Scientist: The nanobody covers a mostly helical surface of a Toprim domain-containing protein from a Candidatus Bathyarchaeota archaeon.

The target sequence is: MNLKRDREQAIAELSLLLREAEETVDTVLVEGARDVEALKSLGYRGQIEVISRHEAHTTLAEKVAERGGTVLILSDFDREGKRINREMLLLLESMGVRVEADMRRRIGRLMATLGTRAVEDLDNIAGI

The starting binder is: EVQLVESGGGQVETGGSLRLSCQASGSLDSIEFMAWFRQRPGKEREFVATIIFLNGEITYGSSVKGRFTISRDNAKSTVYLQMNSLKPEDTAVYYCYAKDEDDESWGQGTQVTVSS

With numbering sequential along each chain, what does the interface look like?

Colleague: All structures here, and all gains and losses, are computed estimates rather than measurements. The binder lies over target Leu90, Leu91, Ser94 and Met95, with charged residues nearby. Binder Glu32, Lys65 and Lys99 form salt bridges with target Arg86, Glu62 and Glu93, respectively.

Scientist: The starting design is our running best. Is a candidate with Phe33→Gln in CDR1 and Thr59→His in CDR2 a gain, a loss or neutral?

Colleague: A large predicted loss. Phe33 packs against target Glu93 and Ser94, and Thr59 against Glu62 and Met95. The candidate has no reliable pose, so its contacts are unknown. Losing the aromatic ring may matter, but either mutation could be responsible.

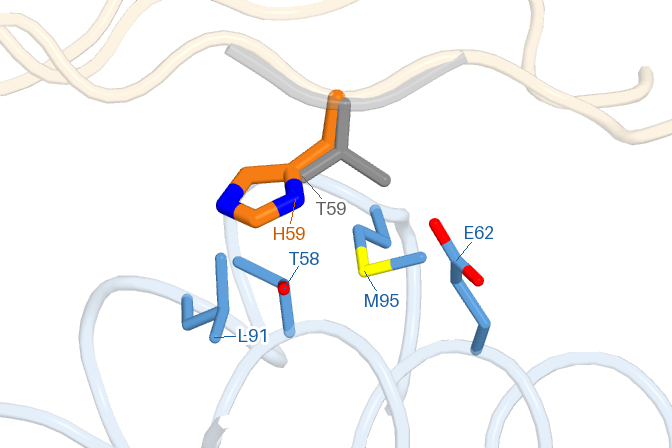
Thr59→His overlaid on the earlier pose near target Glu62 and Met95, with the old side chain gray, the new one orange and target residues blue. These views use one predicted model apiece and draw its polar contacts as dashes; the text counts only contacts that most of the models share.

Scientist: Does Phe33→Leu with Ala35→Val, both in CDR1, impair binding?

Colleague: Yes, severely, in the prediction. Leucine keeps position 33 hydrophobic but lacks the flat face, while valine adds bulk where Ala35 only grazes target Ser94. Without a dependable pose, these remain possible explanations.

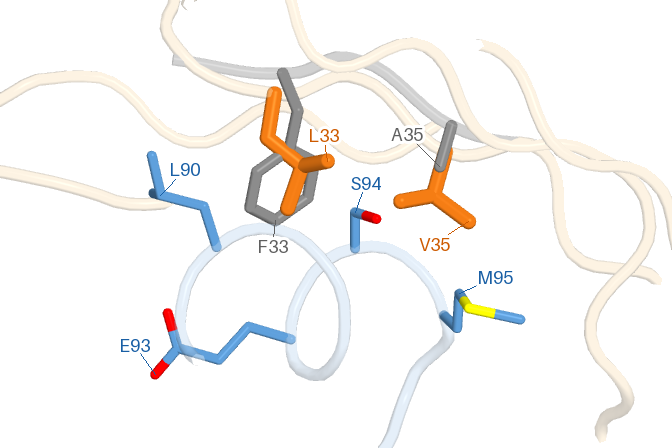
Phe33→Leu and Ala35→Val overlaid on the earlier pose near target Glu93 and Ser94.

Scientist: With Phe33→Ile and, in CDR2, Thr50→Ser, is binding tighter or looser than for the running best?

Colleague: Much looser, as modelled, with no settled pose. Both original residues touch target Ser94, and Thr50 hydrogen-bonds to it. Serine keeps the hydroxyl but drops a methyl, so the pair may thin the packing there.

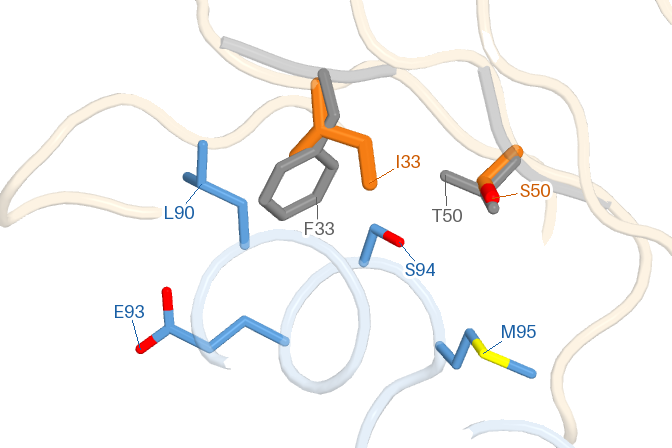
Phe33→Ile and Thr50→Ser overlaid on the earlier pose near target Glu93 and Ser94.

Scientist: Does Phe33→His with Lys99→His in CDR3 bind the target more tightly?

Colleague: No, predicted binding is far weaker, and the placement is uncertain. Both mutations alter partners of target Glu93, replacing the ring packed against it and the lysine that pairs with its charge.

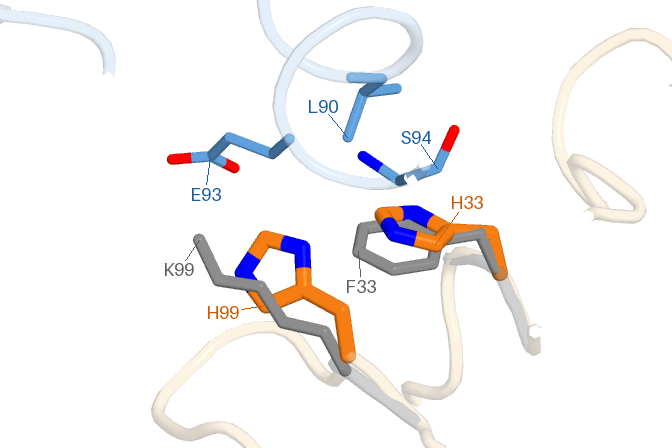
Phe33→His and Lys99→His overlaid on the earlier pose near target Glu93.

Scientist: How would you label Phe33→Trp with Ile52→Val in CDR2?

Colleague: A large computed loss, without a trustworthy pose. Tryptophan enlarges the ring beside target Ser94, while valine shortens the side chain resting on target Leu91. Crowding or a gap could each explain it.

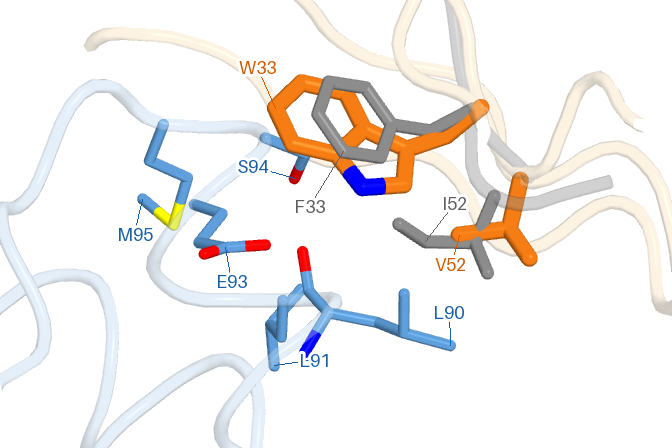
Phe33→Trp and Ile52→Val overlaid on the earlier pose near target Leu91 and Ser94.

Scientist: Does Lys99→His alone hurt binding?

Colleague: Yes, predicted binding falls sharply, and no clear pose emerges. Histidine is shorter and mostly uncharged at neutral pH, so it probably cannot sustain the salt bridge to target Glu93. This mutation could by itself account for the earlier double-histidine result.

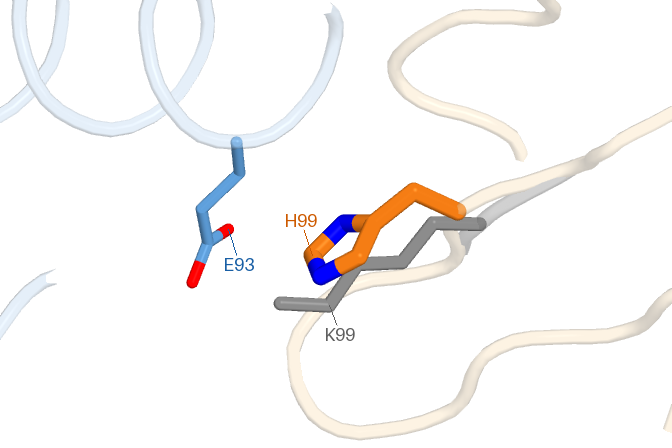
Lys99→His overlaid on the earlier pose near target Glu93.

Scientist: Does Glu32→Trp in CDR1 with Thr50→Gln tighten or loosen binding?

Colleague: It is predicted to loosen it greatly. Glu32 pairs with target Arg86 and touches Leu90, while Thr50 sits against Ser94. Both replacements are larger, and the charge is lost, but with no reliable pose I cannot assign the cause.

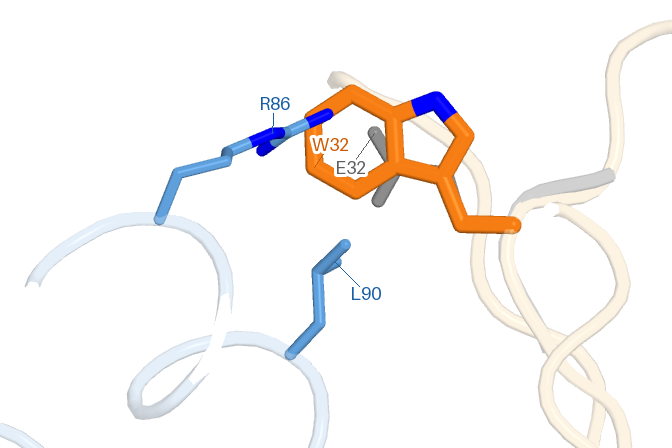
Glu32→Trp overlaid on the earlier pose near target Arg86 and Leu90.

Scientist: Does Asn55→Leu in CDR2 bind more tightly than the running best?

Colleague: Yes, it is predicted to bind more tightly. Asn55 has no lasting target contact, whereas leucine packs against target Glu87, Leu90 and Leu91. Binder Ile52 also gains contact with Ser94, and binder Leu54 with Leu90. Covering the target's leucines with a nonpolar side chain plausibly seats the whole loop better. This candidate becomes the running best.

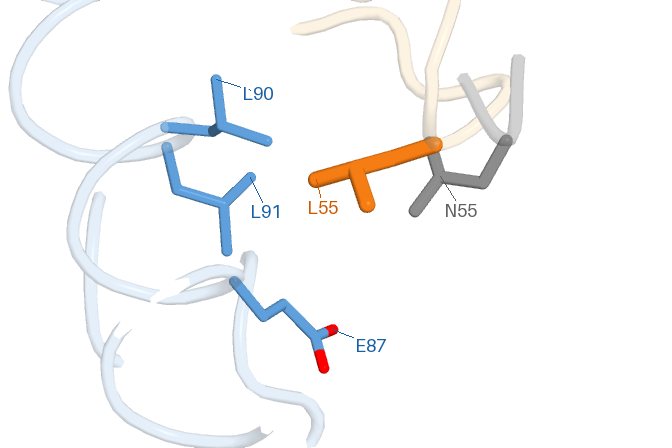
Asn55→Leu with target Glu87, Leu90 and Leu91.

Scientist: On that background, is Ile52→Leu a gain, a loss or neutral?

Colleague: A large predicted loss, with no convincing pose. Ile52 now packs against target Leu91 and Ser94. Leucine has the same size but branches farther from the backbone, which suggests that shape matters here as well as hydrophobicity.

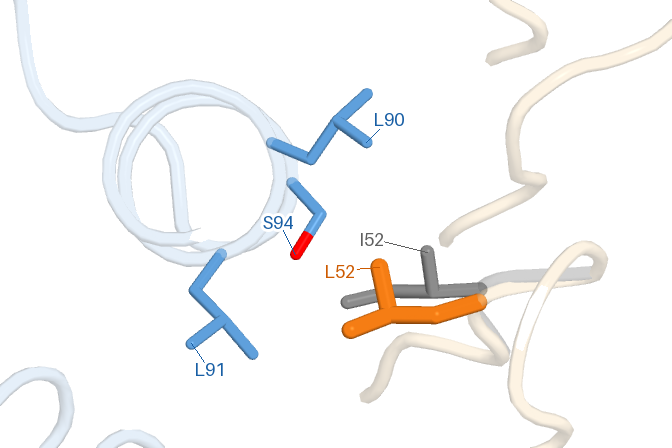
Ile52→Leu overlaid on the earlier pose near target Leu91 and Ser94.

Scientist: Does Phe33→Asp impair binding?

Colleague: Yes, heavily, by the prediction, and the binder finds no dependable position. With only Phe33 changed, the loss belongs to this mutation. Aspartate removes the ring covering target Glu93 and Ser94, and its negative charge probably repels Glu93.

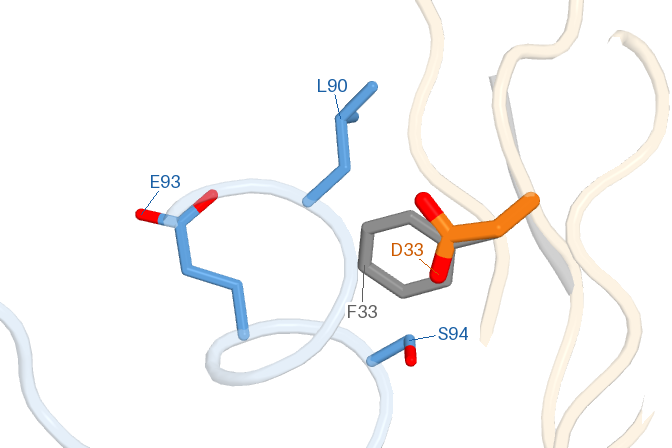
Phe33→Asp overlaid on the earlier pose near target Glu93 and Ser94.

Scientist: Is Thr50→Val tighter or looser than the running best?

Colleague: Far looser in the model, with no settled pose. Valine nearly matches threonine's shape but has a methyl in place of the hydroxyl, so polarity beside target Ser94 may matter. The hydrogen bond there comes and goes between models, though, and the running best shows only packing here, so the contacts do not fully explain it.

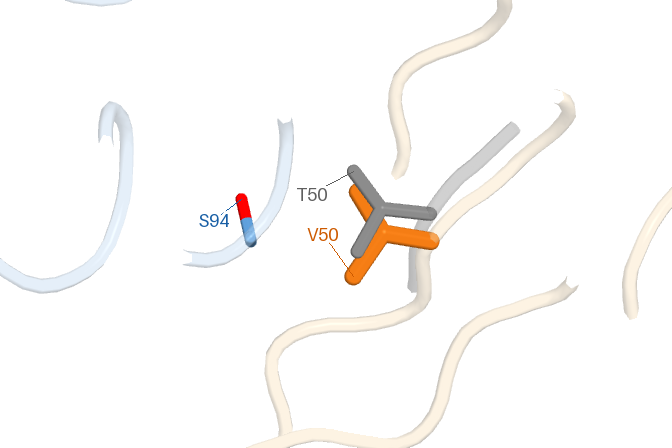
Thr50→Val with target Ser94.

Scientist: Does Phe33→Trp with Ala35→Pro strengthen binding?

Colleague: No, computed binding is much weaker, and the pose is unresolved. Both positions lie by target Ser94. The larger ring may crowd it, and proline, which restricts the backbone and lacks an amide hydrogen, may distort the binder.

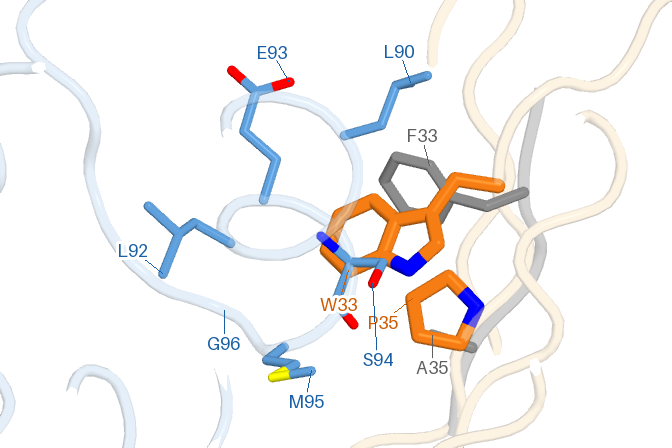
Phe33→Trp and Ala35→Pro overlaid on the earlier pose near target Glu93 and Ser94.

Scientist: What is the label for Glu32→Leu with Asp100→Ser in CDR3?

Colleague: A predicted gain. Leu32 keeps the packing on target Leu90 and gives up the salt bridge to Arg86, which binder Glu101 now forms instead. Position 100 makes no steady target contact before or after. Leucine may suit Leu90 better, or removing nearby acids may help Glu101 settle, but neither mutation is isolated. Both join Leu55 in the running best.

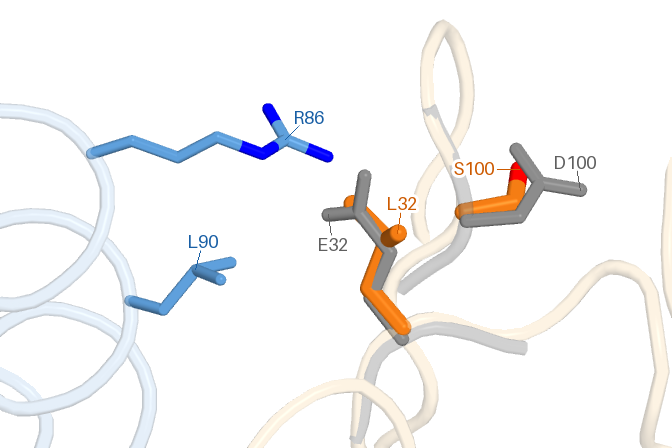
Glu32→Leu and Asp100→Ser with target Arg86 and Leu90.

Scientist: Does Phe33→Met with Leu54→Asn in CDR2 harm binding?

Colleague: Yes, the predicted harm is large, and no reliable pose remains. A flexible chain replaces the ring against target Glu93 and Ser94, and a polar amide replaces the leucine against target Leu90. Either could weaken the packing.

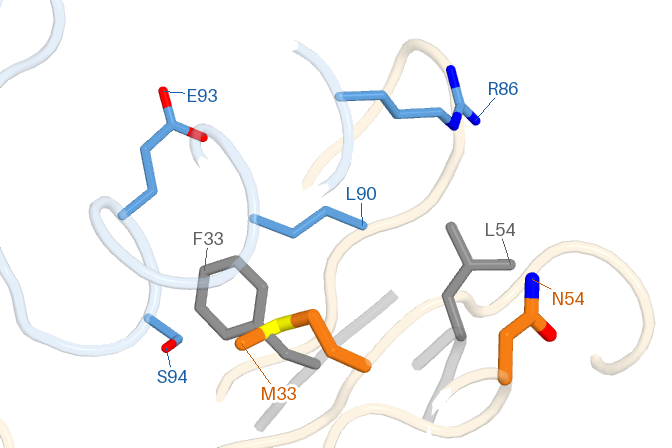
Phe33→Met and Leu54→Asn with target Leu90, Glu93 and Ser94.

Scientist: Do Leu54→Tyr and Leu55→Phe together make binding tighter or looser?

Colleague: Much looser, according to the prediction. Both binder leucines rest on target Leu90, and Leu55 also reaches Glu87 and Leu91. Neighboring aromatic rings may be too bulky here, though there is no credible pose to confirm that.

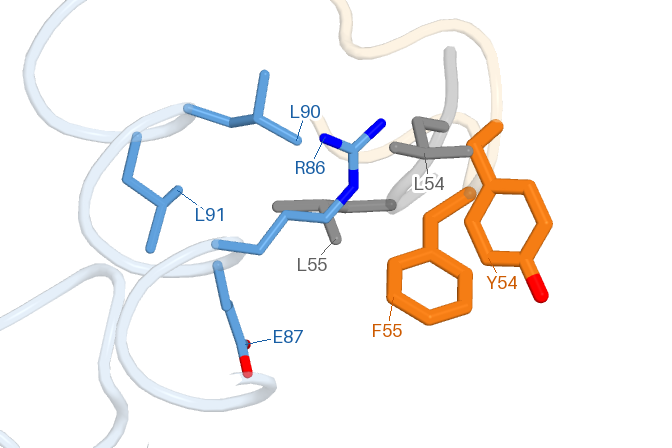
Leu54→Tyr and Leu55→Phe overlaid on the earlier pose near target Glu87, Leu90 and Leu91.

Scientist: Does Phe33→Tyr with Thr50→Tyr bind more tightly than the running best?

Colleague: No, far more weakly as computed, with an uncertain placement. Phe33 gains only a hydroxyl, but the small threonine against target Ser94 becomes a large ring. Crowding at position 50 is plausible, so this says little about Tyr33 alone.

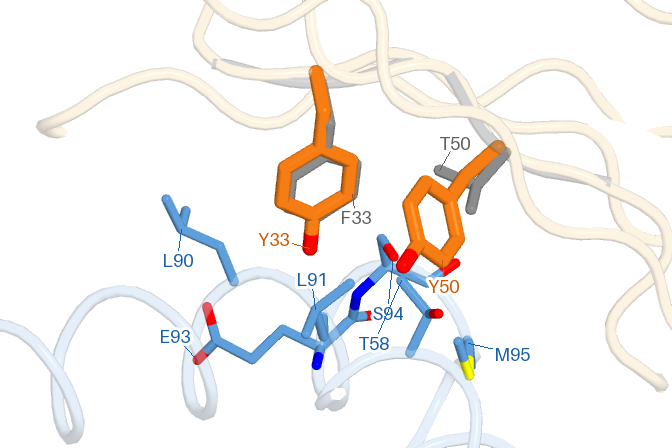
Phe33→Tyr and Thr50→Tyr overlaid on the earlier pose near target Glu93 and Ser94.

Scientist: Gain, loss or neutral for Glu57→Val with Thr59→Gln, both in CDR2?

Colleague: A modelled gain. Val57 packs on target Thr58, as Glu57 does. Gln59 gives up threonine's contact with Met95, but packs against target Thr58 and Glu62 and hydrogen-bonds to Glu62 and the Thr58 backbone. Its longer reach and neutral amide seem to suit this site, although removing the charge at 57 may also help. Both mutations enter the running best.

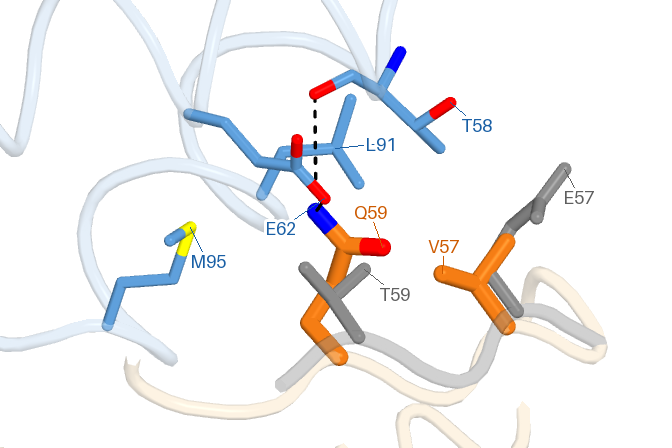
Glu57→Val and Thr59→Gln with target Thr58, Glu62 and Met95.

Scientist: Does Leu54→Trp with Gln59→Glu impair binding?

Colleague: Yes, it is predicted to impair it greatly. Trp54 keeps the contact with target Leu90 and adds Arg86. Glu59 touches target Thr58 and Met95, but loses glutamine's hydrogen bonds and puts a negative charge near Glu62. Repulsion is a likely cause, though tryptophan may contribute.

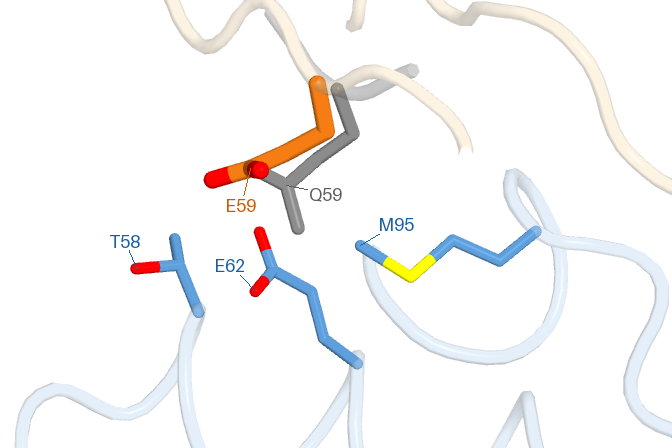
Gln59→Glu with target Thr58, Glu62 and Met95.

Scientist: Which design is best overall?

Colleague: The one carrying Glu32→Leu, Asn55→Leu, Glu57→Val, Thr59→Gln and Asp100→Ser. Its predicted binding is far better than the starting design's, with moderate confidence in the interface.

Its sequence is: EVQLVESGGGQVETGGSLRLSCQASGSLDSILFMAWFRQRPGKEREFVATIIFLLGVIQYGSSVKGRFTISRDNAKSTVYLQMNSLKPEDTAVYYCYAKSEDDESWGQGTQVTVSS

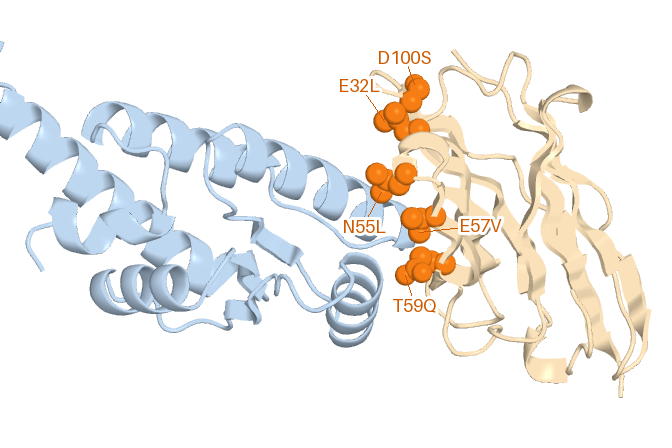
The final complex, with the target pale blue, the binder pale orange and side chains that differ from the start as orange spheres.

Scientist: What does this target want from a binder?

Colleague: The predictions favor closely fitted nonpolar cover over the target's Leu90, Leu91, Ser94 and Met95. Binder Leu32, Ile52, Leu54 and Leu55 gather around the leucines, Phe33 spans Leu90, Glu93 and Ser94, and framework Phe37 and Phe47 cover Met95. Small, polar Thr50 sits against Ser94.

Around that core they favor matched polar partners: binder Lys99 for target Glu93, Lys65 for Glu62, Glu101 for Arg86, and neutral Gln59, alongside Val57, for Thr58 and Glu62.

They disfavor acids next to the target's glutamates, histidine at 99, and even the conservative Ile52→Leu and Thr50→Val. Every candidate that replaces Phe33 or puts an aromatic ring at 54 or 55 also fares much worse, though most carry a second mutation, so those cautions are less certain.